Side-chain substitutions in a nanobody directed at a DUF3240 protein

The target is a DUF3240 domain-containing protein from Bacteroidota.

Target sequence: MKLLIITCLKEYQPDVADMLGKAKIKVFSVSETTGFKDDHTTDLMDSWFAARKESYDSLFIFSFTNEENAQQAMQLIKAYNETNATAYPVRAFVVAVEQSSY

Starting nanobody and first template, numbered sequentially: DVQLVESGGGSVQAGGSLRLSCAASGKLDSAAIMGWFRQAPGKEREGVAAGNSLVSARYYADSVKGRFTVSLDNAENTVYLQMNSLKPEDTALYYCAAYNLSGGRANRVSAYEYWGQGTQVTVSS

Predicted structure:
């Protein structure tokens, strides 16, 4: 059993859901979160266009799945990120489940 | 080994349209990214558009968004570039390129392993 964890901007939710479907991951949980980015760069352009704060609507998505489906999801997410040259890529992590109550 | 063959280049008046095609032969991964680059005389080669058959996301350079559309034919290992509302500044040698997923970025020349020989697009005023 694997735990697949995905974090992404809220606007990417339809694309992530589609990729999970293609990986045969039919059950997953979605939690809305607020992402924060600490920008240590203080140049003139940042001063003029300084956001009120560096926060953005994010999603925390997780699913308990088998290794095959987790690897397929990782491949799809890699393809998505490499194609969609964004500053905020979809991030995915696969963690081994050591113990489960069910 | 992969070979890429472009077609569809030519001359057109400003405001016109062209459709470029690129057929891949050889062993290209079904997860491969295929894309279009262009190079005008005296300028660096720049990414224009790219896609992947596994996902619906597409890359477009800001200068072509809304005018150019990249599409892929999964069964034929072919990528297309529909170029509408062409401008003289679109005049360039257009290259088809491809790479297997490697942690690169679709808009970067350095990511691409395979290149076509290029097809000329000339847009007159």
């Amino acid at each position: 059993m694997k735990l697949l964890i995905i974090t992404c901007l809220k606007e990417y939710q339809p694309d992530v859901a589609d990729m999970l479907g293609k990986a045969k991951i039919k059950v997953f949980s979605v939690s809305e979160t607020t992402g924060f980015k600490d920008d240590h760069t203080t140049d003139l352009m940042d001063s003029w266009f300084a956001a009120r704060k560096e926060s953005y609507d994010s999603l925390f998505i997780f699913s308990f799945t088998n290794e095959e489906n987790a690897q397929q999801a990782m491949q799809l997410i890699k393809a998505y990120n490499e194609t969609n040259a964004t500053a905020y890529p979809v991030r995915a992590f696969v963690v081994a489940v050591e113990q489960s109550s069910y | 080994d992969v070979q890429l063959v472009e077609s569809g280049g030519g001359s057109v008046q400003a405001g016109g349209s062209l459709r470029l095609s690129c057929a891949a032969s050889g062993k290209l991964d079904s997860a491969a990214i295929m894309g279009w680059f262009r190079q005008a005389p005296g300028k660096e080669r720049e990414g224009v558009a790219a896609g992947n058959s596994l996902v619906s996301a597409r890359y477009y350079a800001d200068s072509v968004k809304g005018r150019f559309t990249v599409s892929l034919d999964n069964a034929e290992n072919t990528v297309y570039l529909q170029m509408n509302s062409l401008k003289p500044e679109d005049t360039a040698l257009y290259y088809c390129a491809a790479y297997n997923l490697s942690g690169g970025r679709a808009n970067r020349v350095s990511a691409y392993e395979y290149w076509g020989q290029g097809t000329q697009v000339t847009v007159s005023s």

All structures and outcomes here are computed predictions, not experimental measurements.

Step 1. The binder receives L101I, A106L and N107L in CDR3. L101 rests against target K78, A79 and E82; A106 shares a backbone hydrogen bond with E82 and contacts T83; N107 grazes A85. Once these substitutions are made, the predicted interaction is severely undermined, and the template stays. No reliable pose emerges. Altered branching at 101 or added bulk at 106 may disturb the loop around E82.

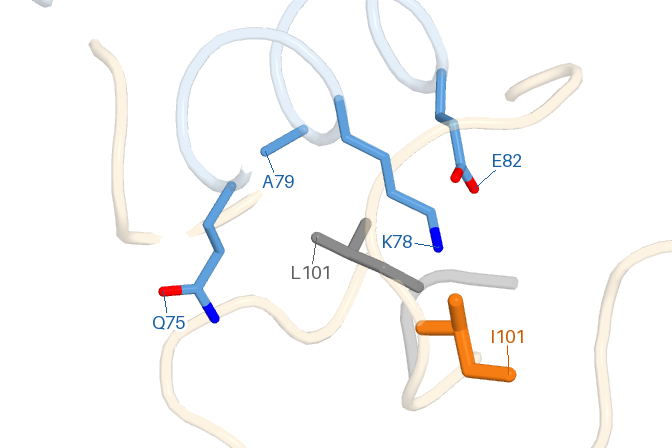
L101I overlaid on the template pose near target K78, A79 and E82, with the old side chain gray, the new one orange and target residues blue. These views use one predicted model apiece and draw its polar contacts as dashes; a bond that most other predictions lack is treated as absent in the text.

Step 2. R58Y, Y99R and N107M are combined. R58 in CDR2 skims target T83, Y99 in CDR3 hydrogen-bonds to E82, and N107 grazes A85. Introducing them is predicted to lower binding sharply, so they are dropped. The binder cannot be placed with confidence. Arginine complements glutamate in charge, but may not reproduce the tyrosine's geometry.

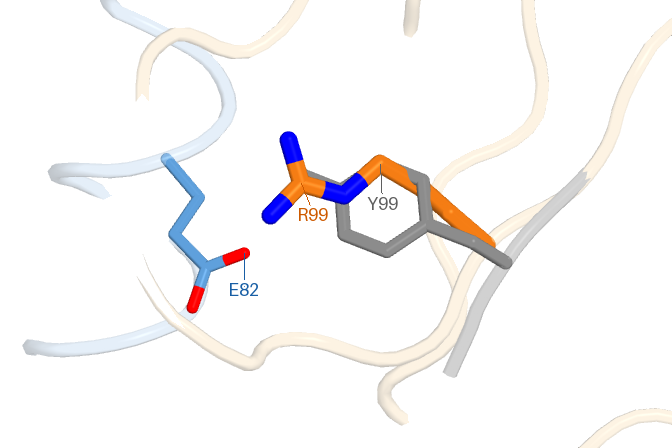
Y99R overlaid on the template pose beside target E82.

Step 3. N52D alters a CDR2 residue in slight contact with target A79 and T83. As far as predicted binding goes, it is highly detrimental and is discarded. No dependable pose remains. Since the shape hardly changes, the likely cause is a lost amide donor or a new negative charge near the region of target E82.

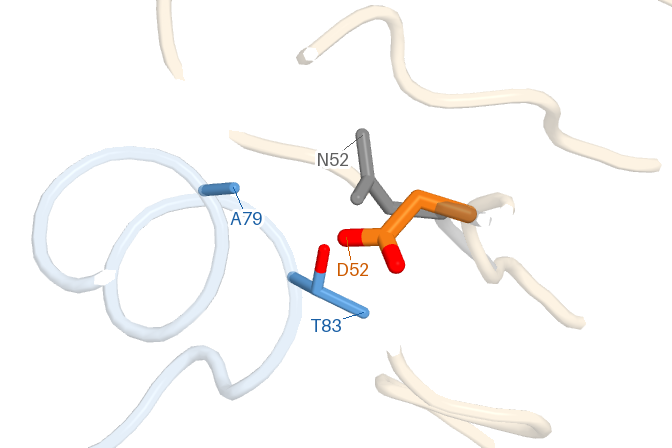
N52D overlaid on the template pose near target A79 and T83.

Step 4. G51L, N52I and Y99T come together. G51 brushes target T83, N52 brushes A79 and T83, and Y99 bonds to E82. Here the substitutions greatly lower predicted binding, leaving the template in place. The pose is uncertain. Threonine probably cannot reach as far as tyrosine, and the larger CDR2 side chains may crowd the loop.

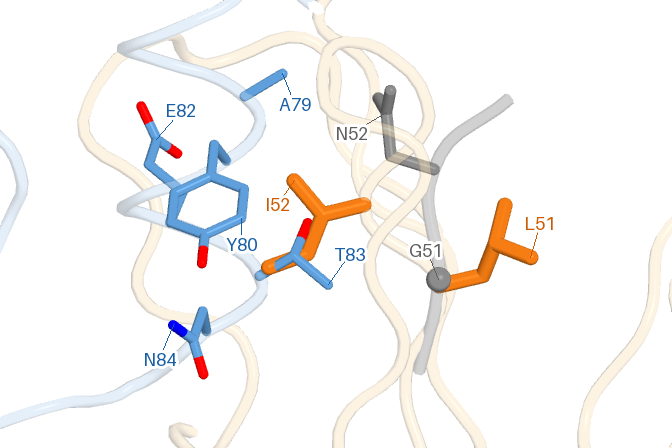
N52I and G51L overlaid on the template pose near target A79, Y80 and T83.

Step 5. L101K and A106K replace the leucine lying on target K78, A79 and E82 and the alanine meeting E82 and T83. After these substitutions, the binder shows a large predicted loss in affinity, and neither is kept. No credible complex forms in the model. Any attraction to E82 may be outweighed by poorer packing or repulsion from K78.

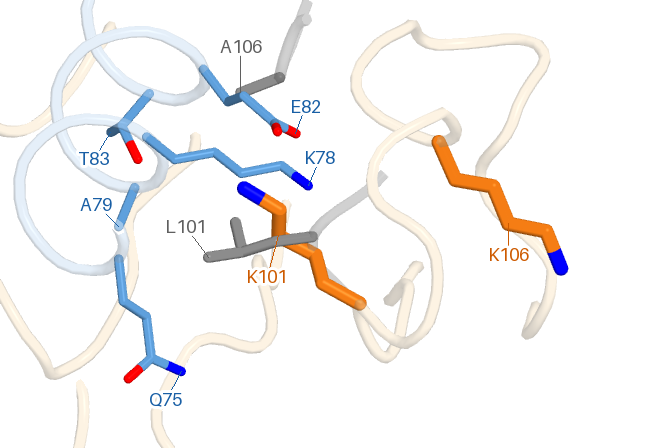
L101K and A106K overlaid on the template pose near target K78, E82 and T83.

Step 6. A31H accompanies L101Y. A31 in CDR1 only just reaches target Q75, while L101 covers K78, A79 and E82. Once both are made, the modelled interaction is badly weakened, and the template stands. The placement is unreliable. A ring may fit poorly in the leucine's space, though the histidine could also be responsible.

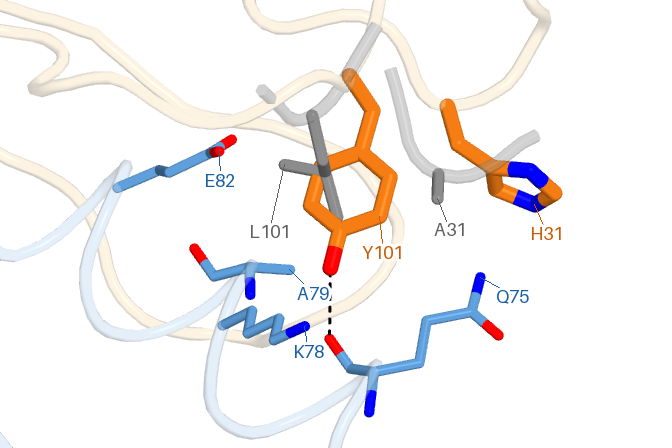
L101Y and A31H near target Q75, K78, A79 and E82.

Step 7. A31Y enlarges the alanine at the edge of target Q75. Introducing it is expected to raise binding, and this design becomes the template. Y31 lies against Q75 and L76, probably covering helix surface beyond alanine's reach. Elsewhere, binder I33 moves from E82 to A79, S56 gains a hydrogen bond to D15, and A57 meets T83, while L54 leaves Q75 and A106 leaves T83.

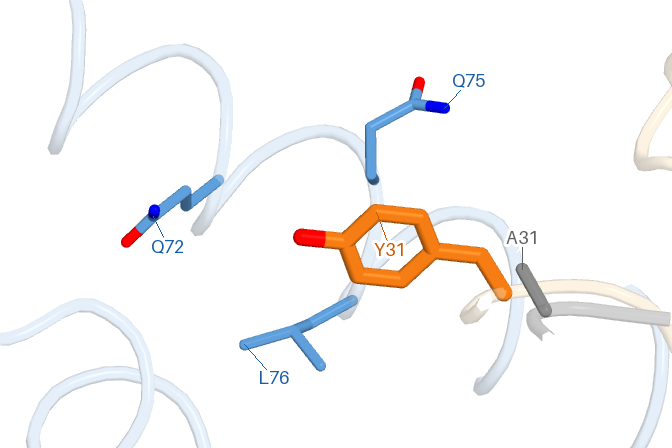
A31Y near target Q72, Q75 and L76.

Step 8. L54I is paired with G104A. L54 in CDR2 contacts target L76 and bonds to K22 through its backbone; the backbone of G104 in CDR3 bonds to E82. For predicted binding, the pair is detrimental and is set aside. Both positions keep their contacts and binder A106 regains T83, but I33 loses A79 and S56 loses D15. A small shift of the binder may explain the cost.

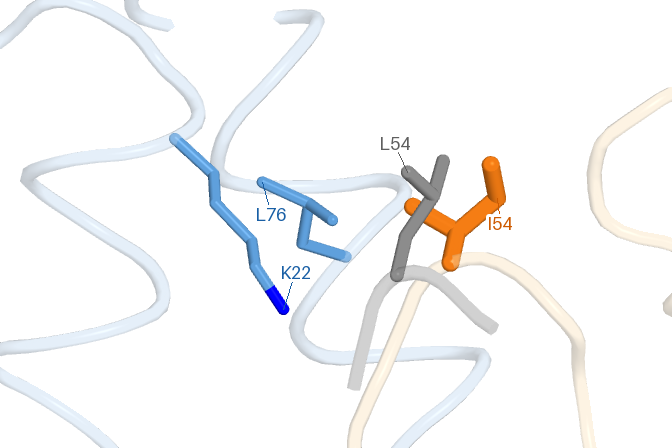
L54I beside target K22 and L76.

Step 9. Y31R and S56N replace the ring on target Q75 and L76 and the hydroxyl-bearing residue bonded to D15. Here predicted binding falls steeply, and the template is retained. No trustworthy pose is found. Arginine may cover L76 less well than tyrosine, and asparagine may miss D15.

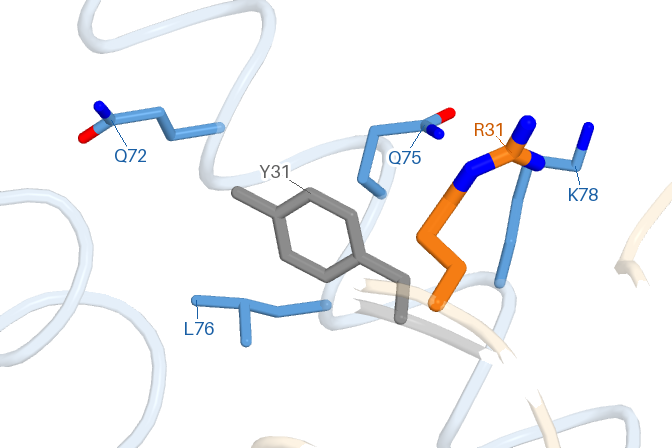
Y31R overlaid on the template pose near target Q75, L76 and K78.

Step 10. G51R, L54N and S56D all fall in CDR2. G51 skims target T83, L54 engages K22 and L76, and S56 bonds to D15. After these substitutions, predicted affinity is far below the template's, and they are abandoned. The pose is unresolved. Aspartate would plausibly be repelled by target D15 and D18, while asparagine offers L76 less nonpolar surface.

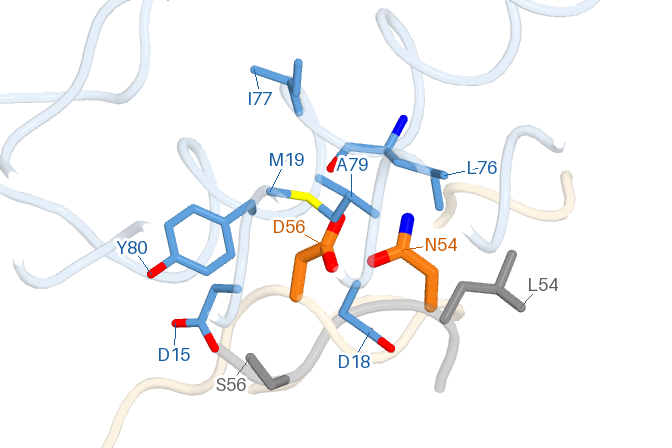
S56D and L54N overlaid on the template pose near target D15, D18 and L76.

Step 11. Y31R, L54I and L101P span the three CDRs. Y31 contacts target Q75 and L76, L54 meets K22 and L76, and L101 meets K78, A79 and E82. Once they are made, the computed interaction is deeply undermined, so the template holds. No convincing pose results. Proline may distort CDR3, but both other substitutions have already appeared in designs predicted to be weaker.

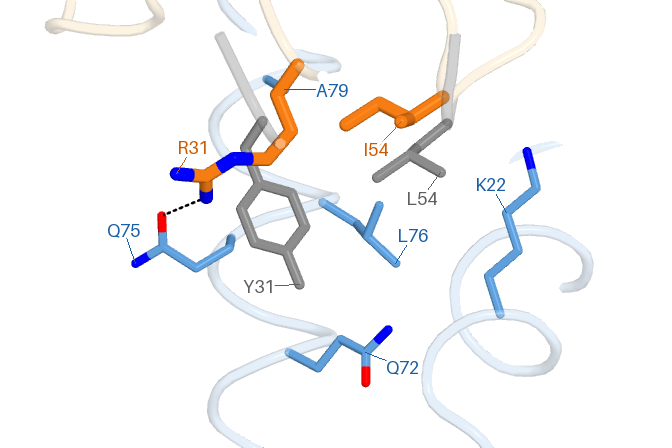
Y31R and L54I near target K22, Q75 and L76.

Step 12. Y31F, V55I and G104F are applied. Y31 lies on target Q75 and L76; V55 in CDR2 nestles among M19, L76, A79 and Y80; G104 bonds to E82. Introducing the set is predicted to lower binding drastically, and it is not adopted. The binder's position is uncertain. A ring at 104 may obstruct the backbone's approach to E82, although losing the hydroxyl at 31 could also matter.

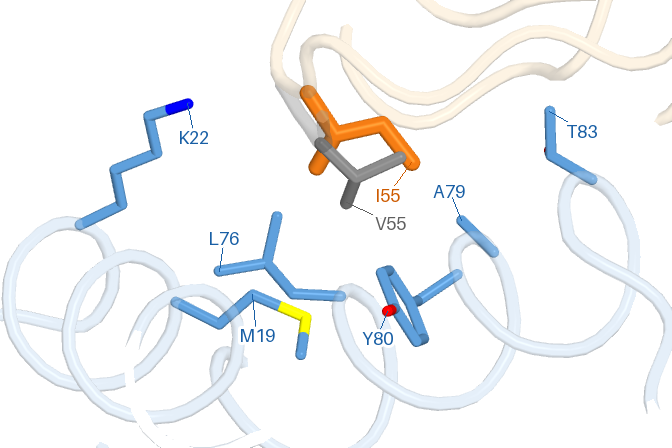
V55I among target M19, L76, A79 and Y80.

Step 13. L54G and Y99M replace the leucine at target K22 and L76 and the tyrosine bonded to E82. In terms of predicted binding, they are strongly detrimental, and the template is unchanged. The model settles on no firm pose. Glycine cannot pack like leucine and methionine has no hydroxyl, so either loss could account for this.

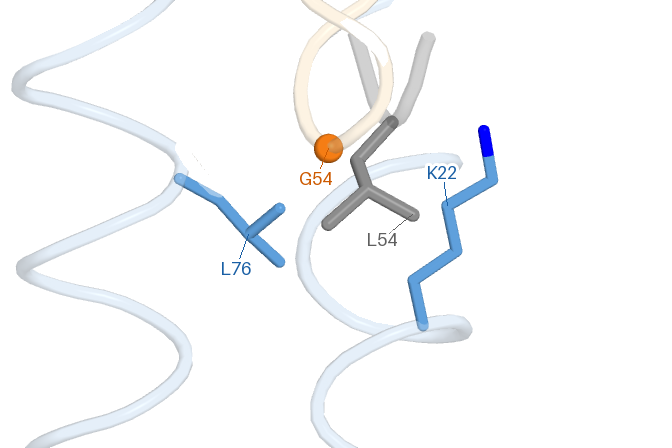
L54G overlaid on the template pose beside target K22 and L76.

Step 14. V55I is combined with N107W. V55 sits among target M19, L76, A79 and Y80, whereas N107 has no persistent target contact. Here the pair raises predicted binding and gives the new template. I55 keeps the same partners, and W107 reaches the target loop at N84 and A85. The broad indole probably adds contact area, though better filling by isoleucine may contribute. V55I alone therefore seems unlikely to explain step 12.

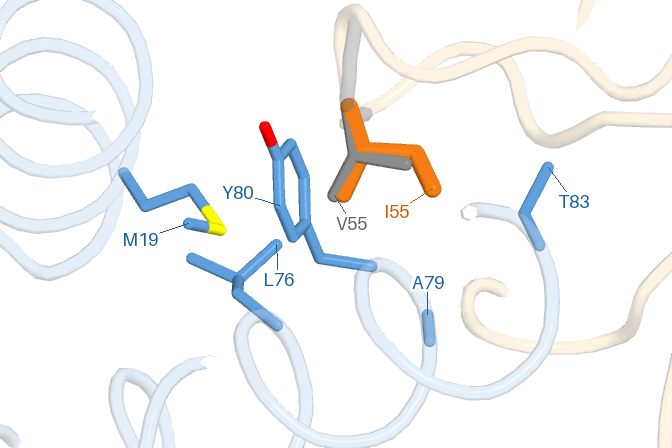
V55I surrounded by target M19, L76, A79, Y80 and T83.

Step 15. L101F and G104I change the leucine on target K78, A79 and E82 and the glycine bonded to E82. After both, the binder shows a major predicted loss in affinity, and they are rejected. No secure pose is obtained. As in steps 6 and 12, a ring at 101 or bulk at 104 may crowd the site around E82.

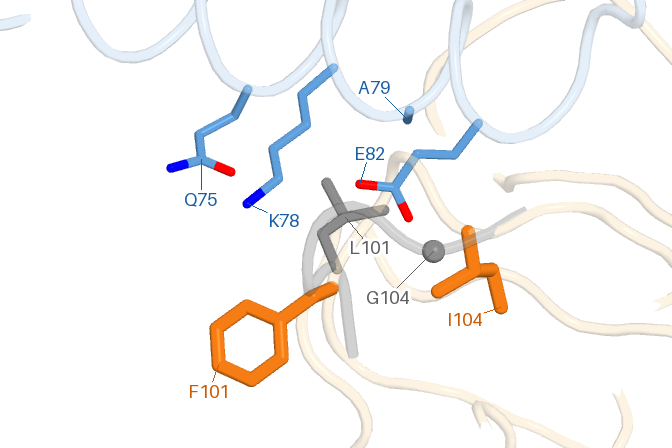
L101F and G104I overlaid on the template pose near target K78, A79 and E82.

Step 16. G103E alters a CDR3 glycine whose backbone bonds to target E82. Once it is made, the predicted interaction is weakened, so the glycine stays. The backbone bond survives, but binder A57 loses its contact with N84. Like charges close together, or reduced loop flexibility, may be the cause.

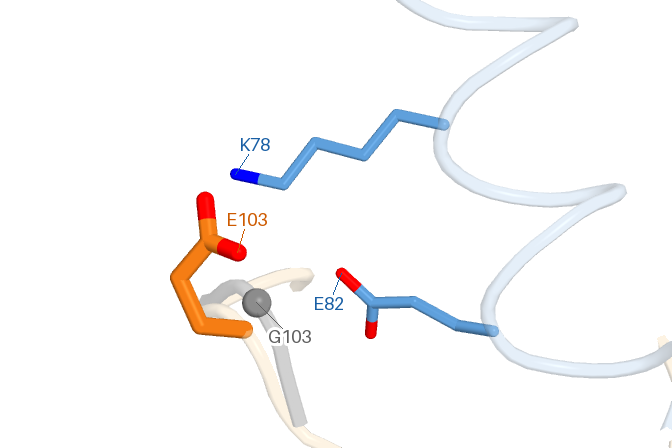
G103E near target K78 and E82.

Step 17. S56R, A57V and S102N are made together. S56 bonds to target D15, A57 contacts Y80, T83 and N84, and S102 by now only grazes E82. Introducing them is expected to raise binding, and all three enter the template. R56 lies along D18 and forms a salt bridge with it, V57 keeps the alanine's partners, and N102 remains marginal; binder I55 loses L76. Charge pairing is a plausible reason, though its share is not isolated.

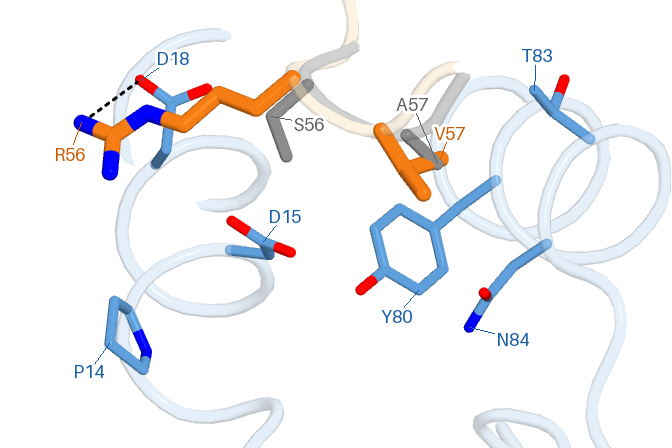
A57V and S56R near target D15, D18, Y80, T83 and N84.

Step 18. Y99F, N102L and R105Y lie in CDR3. Y99 bonds to target E82, N102 skims E82, and R105 skims N81 and E82. As far as predicted binding goes, the set is severely detrimental and is left out. No reliable pose survives. Removing a hydroxyl and a positive charge may leave E82 short of polar partners.

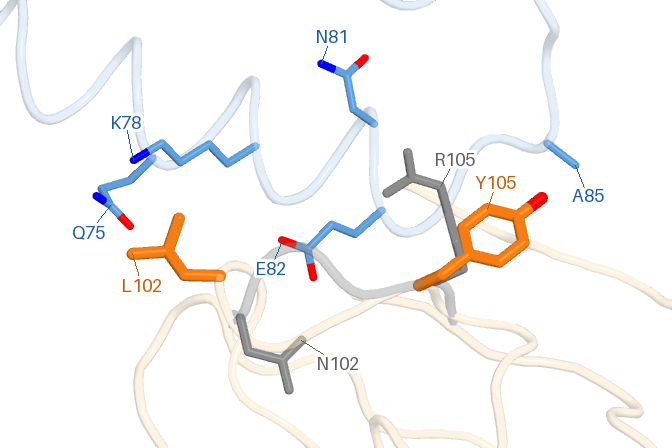
R105Y and N102L overlaid on the template pose near target K78, N81 and E82.

The best design is that of step 17, carrying A31Y, V55I, S56R, A57V, S102N and N107W. Its interface is modelled with confidence, and it is predicted to bind far better than the starting nanobody.

Final sequence: DVQLVESGGGSVQAGGSLRLSCAASGKLDSYAIMGWFRQAPGKEREGVAAGNSLIRVRYYADSVKGRFTVSLDNAENTVYLQMNSLKPEDTALYYCAAYNLNGGRAWRVSAYEYWGQGTQVTVSS

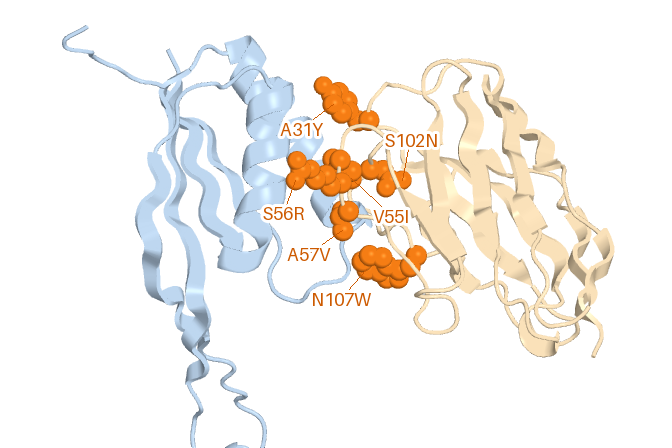
The final complex, with the target pale blue, the binder pale orange and side chains that differ from the start as orange spheres.

The predictions favor a binder that surrounds target E82 with hydrogen bonds, from Y99 and the backbones of G103, G104 and A106, with L101 packed alongside. They favor nonpolar contact along the same helix: Y31 on Q75 and L76, I33 on A79, L54 on L76 with its backbone bonded to K22, I55 against M19, A79 and Y80, and V57 on Y80, T83 and N84. At the margins, they favor arginine at binder 56 for target D18 and tryptophan at 107 for N84 and A85.

They disfavor acidic side chains at binder 52 and 103, and probably at 56. Every design that replaces Y99, L101 or G104 is also predicted to bind less well, although always alongside other substitutions. The predictions thus favor preserving the loop around E82 and extending contacts at the edges of the site.